User: The target is the phage gp6-like head-tail connector protein from Brevibacillus.

Target sequence: MLTTLEKAKQMLGMRGSIVNDTLLLPYITVASQQIEAYCKRKFRKQDYTEYHDGGRHTINLLHLPIHDIHHVKGPSGSLSYKLLKSQGSIYCPYGFPAGKHGIEITYNGGYVLPGEATEDKPQTLPEAIEMACILLVKDLLHESTRVQGIESERLDVMHVKYRQEKKATASHLPLHVVALLSPYVSRWV

Starting minibinder: SEEVDEEDVREFREAVRFLLESRPELAEEIIEAIVEEIQKYPEDVRRKLLEALREEIEEFERSRQ

Computed backbone of the complex, before any changes:
Amino acid sequence: MLTTLEKAKQMLGMRGSIVNDTLLLPYITVASQQIEAYCKRKFRKQDYTEYHDGGRHTINLLHLPIHDIHHVKGPSGSLSYKLLKSQGSIYCPYGFPAGKHGIEITYNGGYVLPGEATEDKPQTLPEAIEMACILLVKDLLHESTRVQGIESERLDVMHVKYRQEKKATASHLPLHVVALLSPYVSRWV
Amino acid sequence: SEEVDEEDVREFREAVRFLLESRPELAEEIIEAIVEEIQKYPEDVRRKLLEALREEIEEFERSRQ
């Protein structure tokens, strides 16, 4: 999750209780998954394995920032490379060996999430991404309330029609959420 | 650590149903993440929420077949 239950309750002005925790858990979970789907990358700091085409001098990695490269392998074994951390890439002056998906890179990338932070491993997830998650939760809660309000006033034809229209809609993020995420969207996928 | 009553479970079910219907392409990711977070709750709360989630998953799958 790209925020915690406690942080979301605080930022949304909700009182802490198990009732609010059971309500917010699904919304934070979906908001986090939607943001990662929109950005076409994961934010959690962990080990990732990617397969890239060879024959180029530079390979751009997906799950930024890059902390450590565990290995780079070609068809014949380990390959030499230079890590360009500020660019999120690896470089080979002679080019990587040719072959479709022939280069395997295992590396540690991403951010320490709010719920995974400790005294020795503080949060590194940008505040903009956490704020985007909280704002998306607010928007999802508002969307849910609007559906319930319609159902409360008119339970028959209007409710059925409104739900059918929403089912046909692809997932789109609100513009104010997109603005916060723009610097973190993957360009390479 | 506090108990969940029948209204809390109903609100949870409604939230899950709304989110699965609104974002069906993320259904597997949603379910896995909810299950993971529920593991942090006391056993009696965890049992109630997992049962509610299982019921909503079954209803969701029937509506898609």

Reply: All structures and binding outcomes here are computed predictions, not laboratory measurements.

User: Is the binder likely to gain or lose affinity with methionine in place of Glu37?

Reply: Likely to lose it. Glu37, in the second helix, rests against target Met1 and Leu25. Methionine would seem to suit those greasy neighbors, but the variant cannot be placed reliably, leaving the loss unexplained.

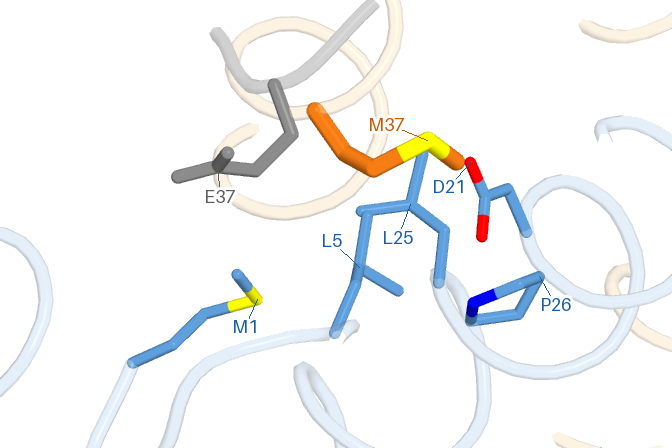
Methionine in place of Glu37, overlaid on the earlier pose near target Met1 and Leu25 (old side chain gray, new orange, target blue). In every panel, a dashed line is a polar contact in that particular model; only those that persist from model to model count as bonds in the text.

User: Would arginine in place of Glu2, valine in place of Phe12, aspartate in place of Glu29 and serine in place of Tyr41 be a gain or a loss?

Reply: A predicted loss, with an uncertain pose. Phe12, in the first helix, covers target Thr22 and Pro26, and Glu29 meets target Gln33. Shortening them may remove packing, though no mutation is isolated.

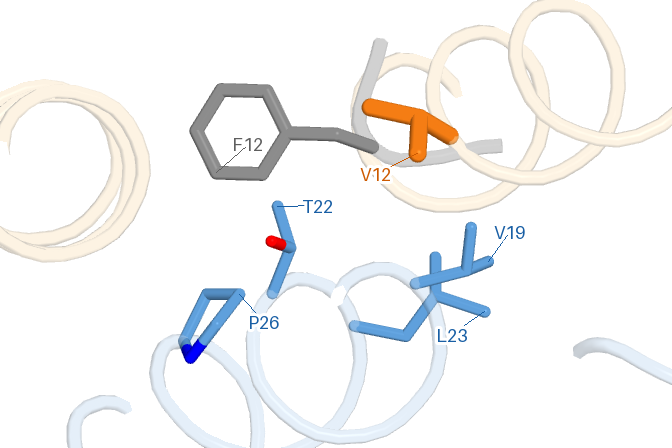
Valine in place of Phe12, near target Thr22 and Pro26.

User: With tryptophan in place of Asp8, leucine in place of Glu14, tyrosine in place of Val16 and glutamate in place of Phe18, how does binding compare with the incumbent's?

Reply: It is predicted to be worse, with no dependable pose. Among these first-helix changes, one suspect is putting charge where Phe18 lies against target Tyr27, Glu143 and Ser144.

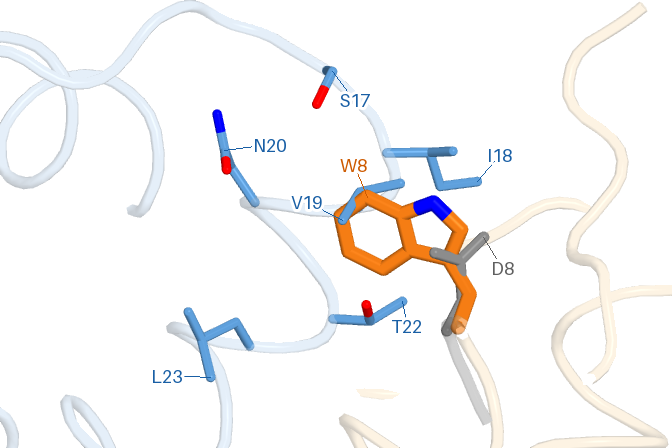
Tryptophan in place of Asp8, overlaid near target Val19 and Asn20.

User: Does glycine in place of Glu11 weaken or strengthen the grip?

Reply: It strengthens the modelled grip, and this candidate becomes the incumbent. Glu11 grazes target Val19, while glycine just reaches target Leu23. Removing a charge beside hydrophobic residues may help, but such faint contacts explain little.

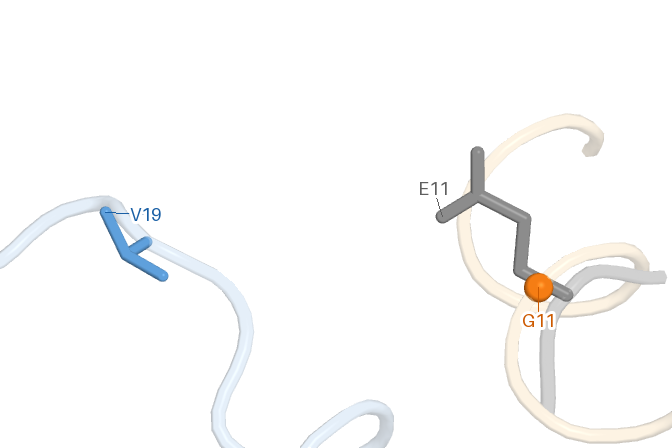
Glycine in place of Glu11, near target Val19.

User: Assess asparagine in place of Phe18 with glutamate in place of Leu19.

Reply: Likely to lose much affinity, and the pose becomes unreliable. The original pair covers a largely hydrophobic target patch of Pro26, Tyr27, Val30, Leu140 and Val147, where polar replacements are probably costly to bury.

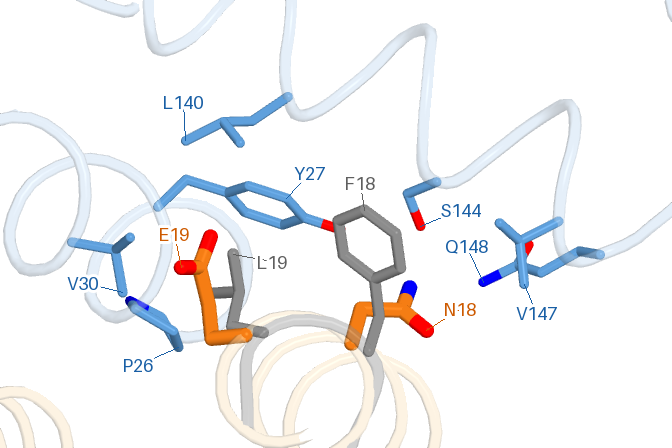
Asparagine in place of Phe18 and glutamate in place of Leu19, overlaid near target Tyr27, Val30 and Leu140.

User: Would tyrosine in place of Ala33 plus asparagine in place of Leu49 be a gain or a loss?

Reply: A large predicted loss, without a settled pose. Ala33, in the second helix, skims target Thr29 and Gln33, while Leu49, in the third, contacts target Thr22. Crowding by the ring or losing leucine's packing could be responsible.

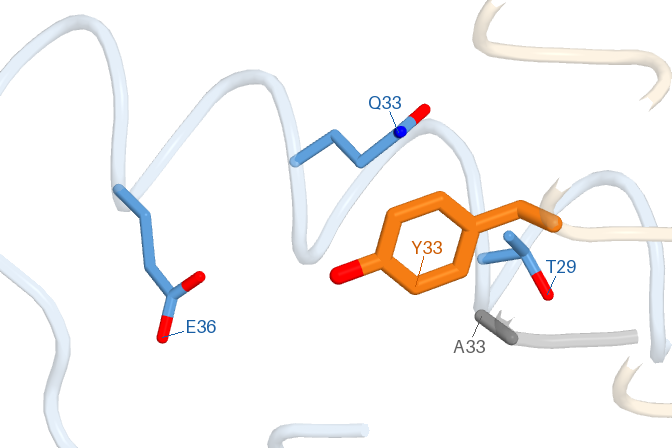
Tyrosine in place of Ala33, near target Thr29 and Gln33.

User: With lysine in place of Asp8, how does binding compare?

Reply: It is expected to be worse. In the incumbent, Asp8 hydrogen-bonds to target Asn20. Lysine's longer, positive side chain may not preserve that bond, though its pose is too uncertain to tell.

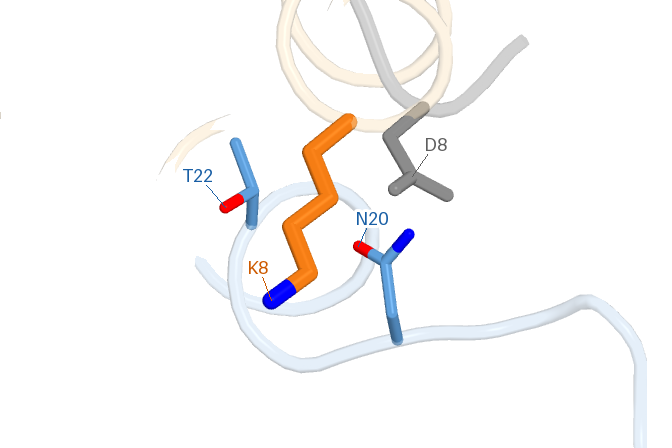
Lysine in place of Asp8, near target Asn20 and Thr22.

User: Do alanine in place of Val4, glutamate in place of Arg10, glutamate in place of Gly11 and histidine in place of Ala15 weaken or strengthen the grip?

Reply: Neither: predicted binding is about the same, so the incumbent stays. Ala15 touches target Pro26 and Tyr27. In a shifted pose, histidine meets target Leu23 and Tyr27, hydrogen-bonding to Tyr27 and Ser144. Positions 4 and 10 make no lasting contact. Restoring Glu11, now against target Val19, may offset a benefit.

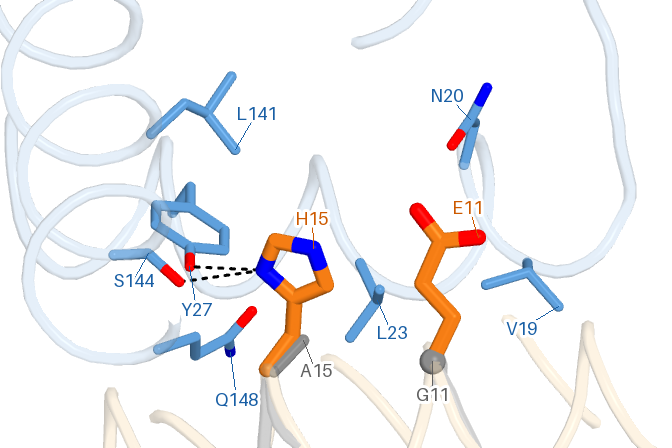
Histidine in place of Ala15 and glutamate in place of Gly11, with the old binder overlaid on the new pose, near target Val19, Tyr27 and Ser144.

User: Is methionine in place of Phe12 likely to gain or lose affinity?

Reply: Likely to lose a great deal, with no trustworthy pose. The flat ring on target Thr22 and Pro26 may provide support that a flexible chain cannot, even a hydrophobic one.

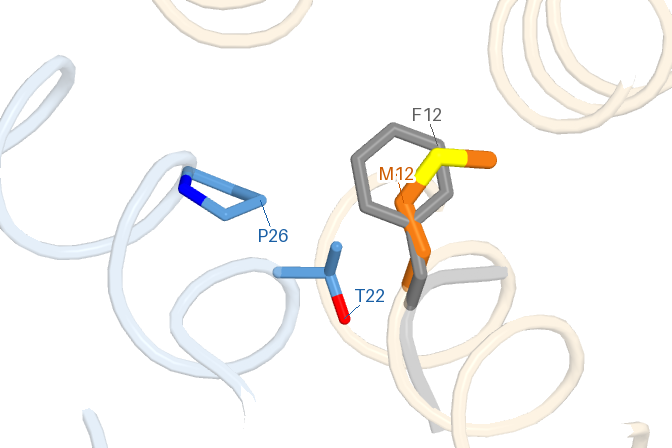
Methionine in place of Phe12, overlaid near target Thr22 and Pro26.

User: Would histidine in place of Ala15 with methionine in place of Leu26 be a gain or a loss?

Reply: A large predicted gain, giving a new incumbent. The pose shifts, and His15 again meets target Leu23 and hydrogen-bonds to Tyr27. In the loop after the first helix, Leu26 touches target Gln34, whereas methionine spans target Thr29, Val30 and Gln33. Both plausibly contribute, but neither is isolated.

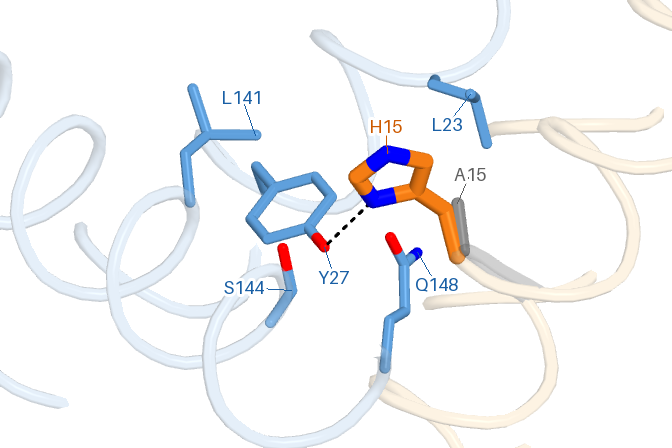
Histidine in place of Ala15, with the old binder overlaid on the new pose, near target Leu23 and Tyr27.

User: With methionine in place of Glu37 on this incumbent, how does binding compare?

Reply: It is predicted to be better, and the mutation is kept. Glu37 now sits near target Asp21, a like charge. Methionine removes that repulsion, retains target Thr22 and Leu25, and adds Leu5. The binder's His15 also gains a hydrogen bond to target Ser144. This mutation hurt the starting design, so its value seems to depend on the pose.

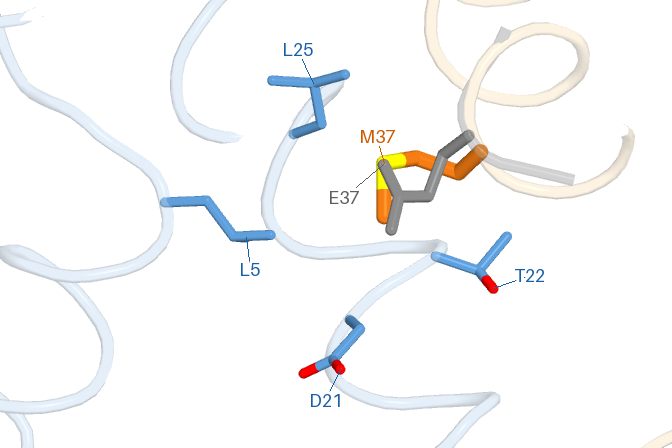
Methionine in place of Glu37, near target Leu5, Asp21, Thr22 and Leu25.

User: Does serine in place of Met26 weaken or strengthen the grip?

Reply: It weakens the computed grip. Serine hydrogen-bonds to target Gln33 but gives up methionine's packing across Thr29, Val30 and Gln33. The bond apparently cannot repay that lost coverage.

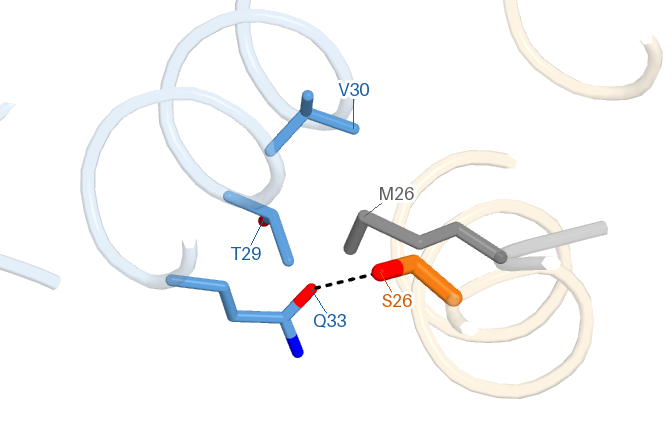
Serine in place of Met26, near target Thr29, Val30 and Gln33.

User: Assess glutamate in place of Arg17, leucine in place of Phe18, leucine in place of Pro24 and aspartate in place of Glu36.

Reply: Likely to lose much affinity, and the placement is doubtful. Only Phe18 has substantial contacts beforehand, with target Tyr27, Glu143, Ser144 and Val147. Leucine may underfill that site, though the other mutations could disturb the binder's fold.

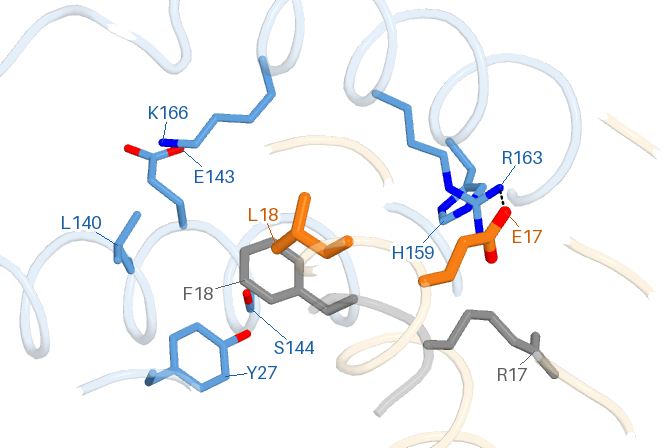
Leucine in place of Phe18 and glutamate in place of Arg17, near target Tyr27, Glu143 and Arg163.

User: Would glutamate in place of Asp8, glycine in place of Glu14, serine in place of Arg23 and phenylalanine in place of Ile34 be a gain or a loss?

Reply: A predicted gain, and all four carry forward. Ile34, in the second helix, contacts target Pro26, and phenylalanine extends to Leu23 too. The others loosen their contacts: Glu8 with target Val19, Gly14 with Gln148, and Ser23 with Val30 and Gln34, losing arginine's hydrogen bond. Meanwhile the binder's Phe18 reaches target Leu140. Better hydrophobic packing may outweigh the losses, but the credit cannot be divided.

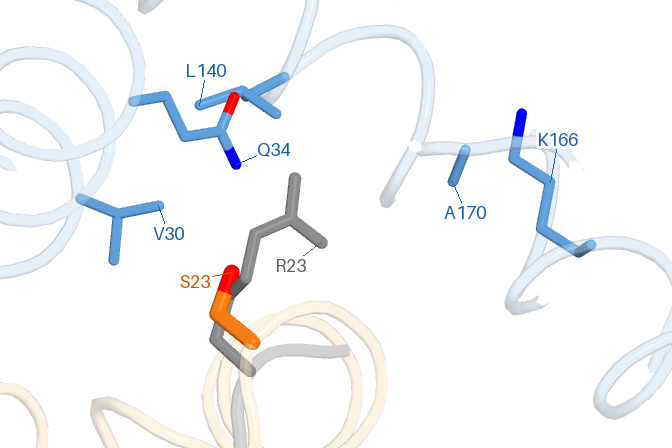
Serine in place of Arg23, near target Val30 and Gln34.

User: With serine in place of Glu2 and glutamate in place of Ile30, how does binding compare?

Reply: It is predicted to be far worse, with no clear pose. Glu2 only brushes target Ile18, whereas Ile30, in the second helix, rests on target Val30. Charging that hydrophobic contact is the likelier cause.

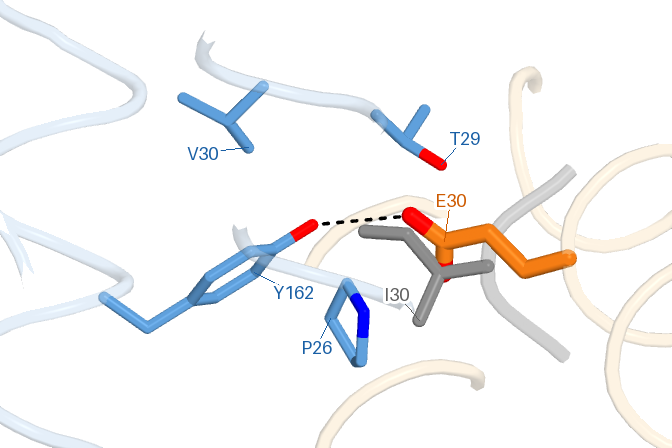
Glutamate in place of Ile30, near target Pro26, Thr29 and Val30.

User: Does phenylalanine in place of Ala33 weaken or strengthen the grip?

Reply: It greatly weakens the predicted grip. The ring keeps alanine's contacts with target Leu25 and Pro26 and adds Thr29, but the binder shifts, pulling its Val4, Phe12 and Glu36 off target Ile18, Val19 and Leu25. Together with the tyrosine candidate, this suggests little room here.

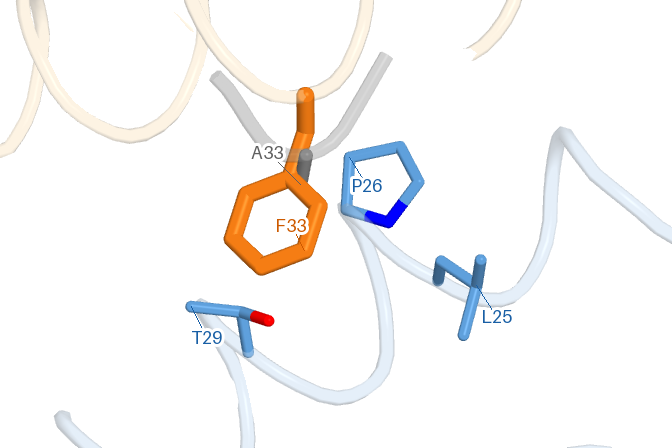
Phenylalanine in place of Ala33, near target Leu25, Pro26 and Thr29.

User: Assess leucine in place of Glu8, serine in place of Gly14, glutamine in place of Glu29 and asparagine in place of Lys40.

Reply: Likely to lose much affinity. Ser14 settles against target Gln148, Gln29 still grazes target Thr29, and positions 8 and 40 lose faint contacts. The binder's Phe12 trades target Val19 for Thr22, and its Phe18 leaves target Leu140. These modest changes do not readily explain so large a drop.

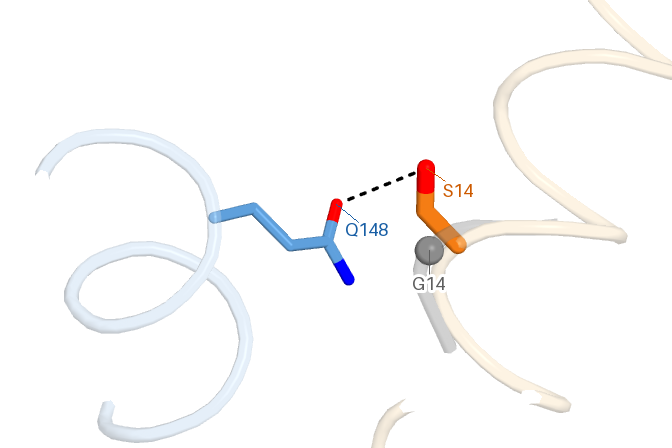
Serine in place of Gly14, near target Gln148.

User: Which design is best overall, and what does this target want?

Reply: The incumbent carrying Glu8, Gly11, Gly14, His15, Ser23, Met26, Phe34 and Met37 has a confidently modelled interface and far better predicted binding than the start.

Final sequence: SEEVDEEEVRGFRGHVRFLLESSPEMAEEIIEAFVEMIQKYPEDVRRKLLEALREEIEEFERSRQ

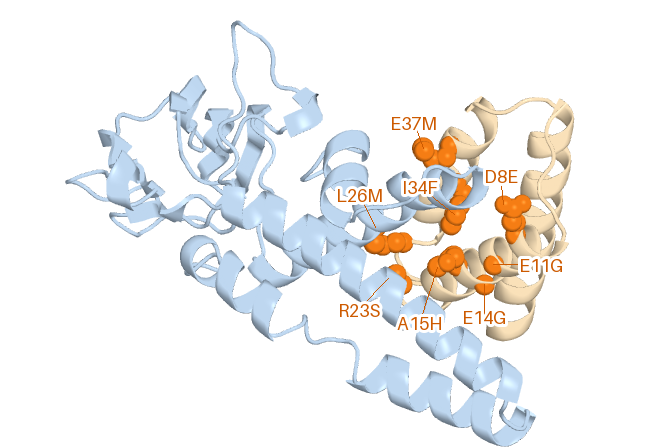
The final complex, target pale blue and binder pale orange, with side chains that differ from the start as orange spheres.

The predictions favor hydrophobic coverage of the target helix bearing Leu23, Pro26, Tyr27 and Val30. On the binder, that means an aromatic ring at 12, methionine at 26 and, once the pose has shifted, methionine at 37 beside target Leu5 and Leu25. Phe18, Leu19, Ile30 and Phe34 also carry the interface, while His15 hydrogen-bonds to target Tyr27 and Ser144, though these were only changed alongside other mutations. Small residues suit positions 11 and 33.

The predictions disfavor bulky rings at 33, lysine at 8, trading Met26's packing for a hydrogen bond and, less certainly, polar or charged side chains at 18, 19 and 30.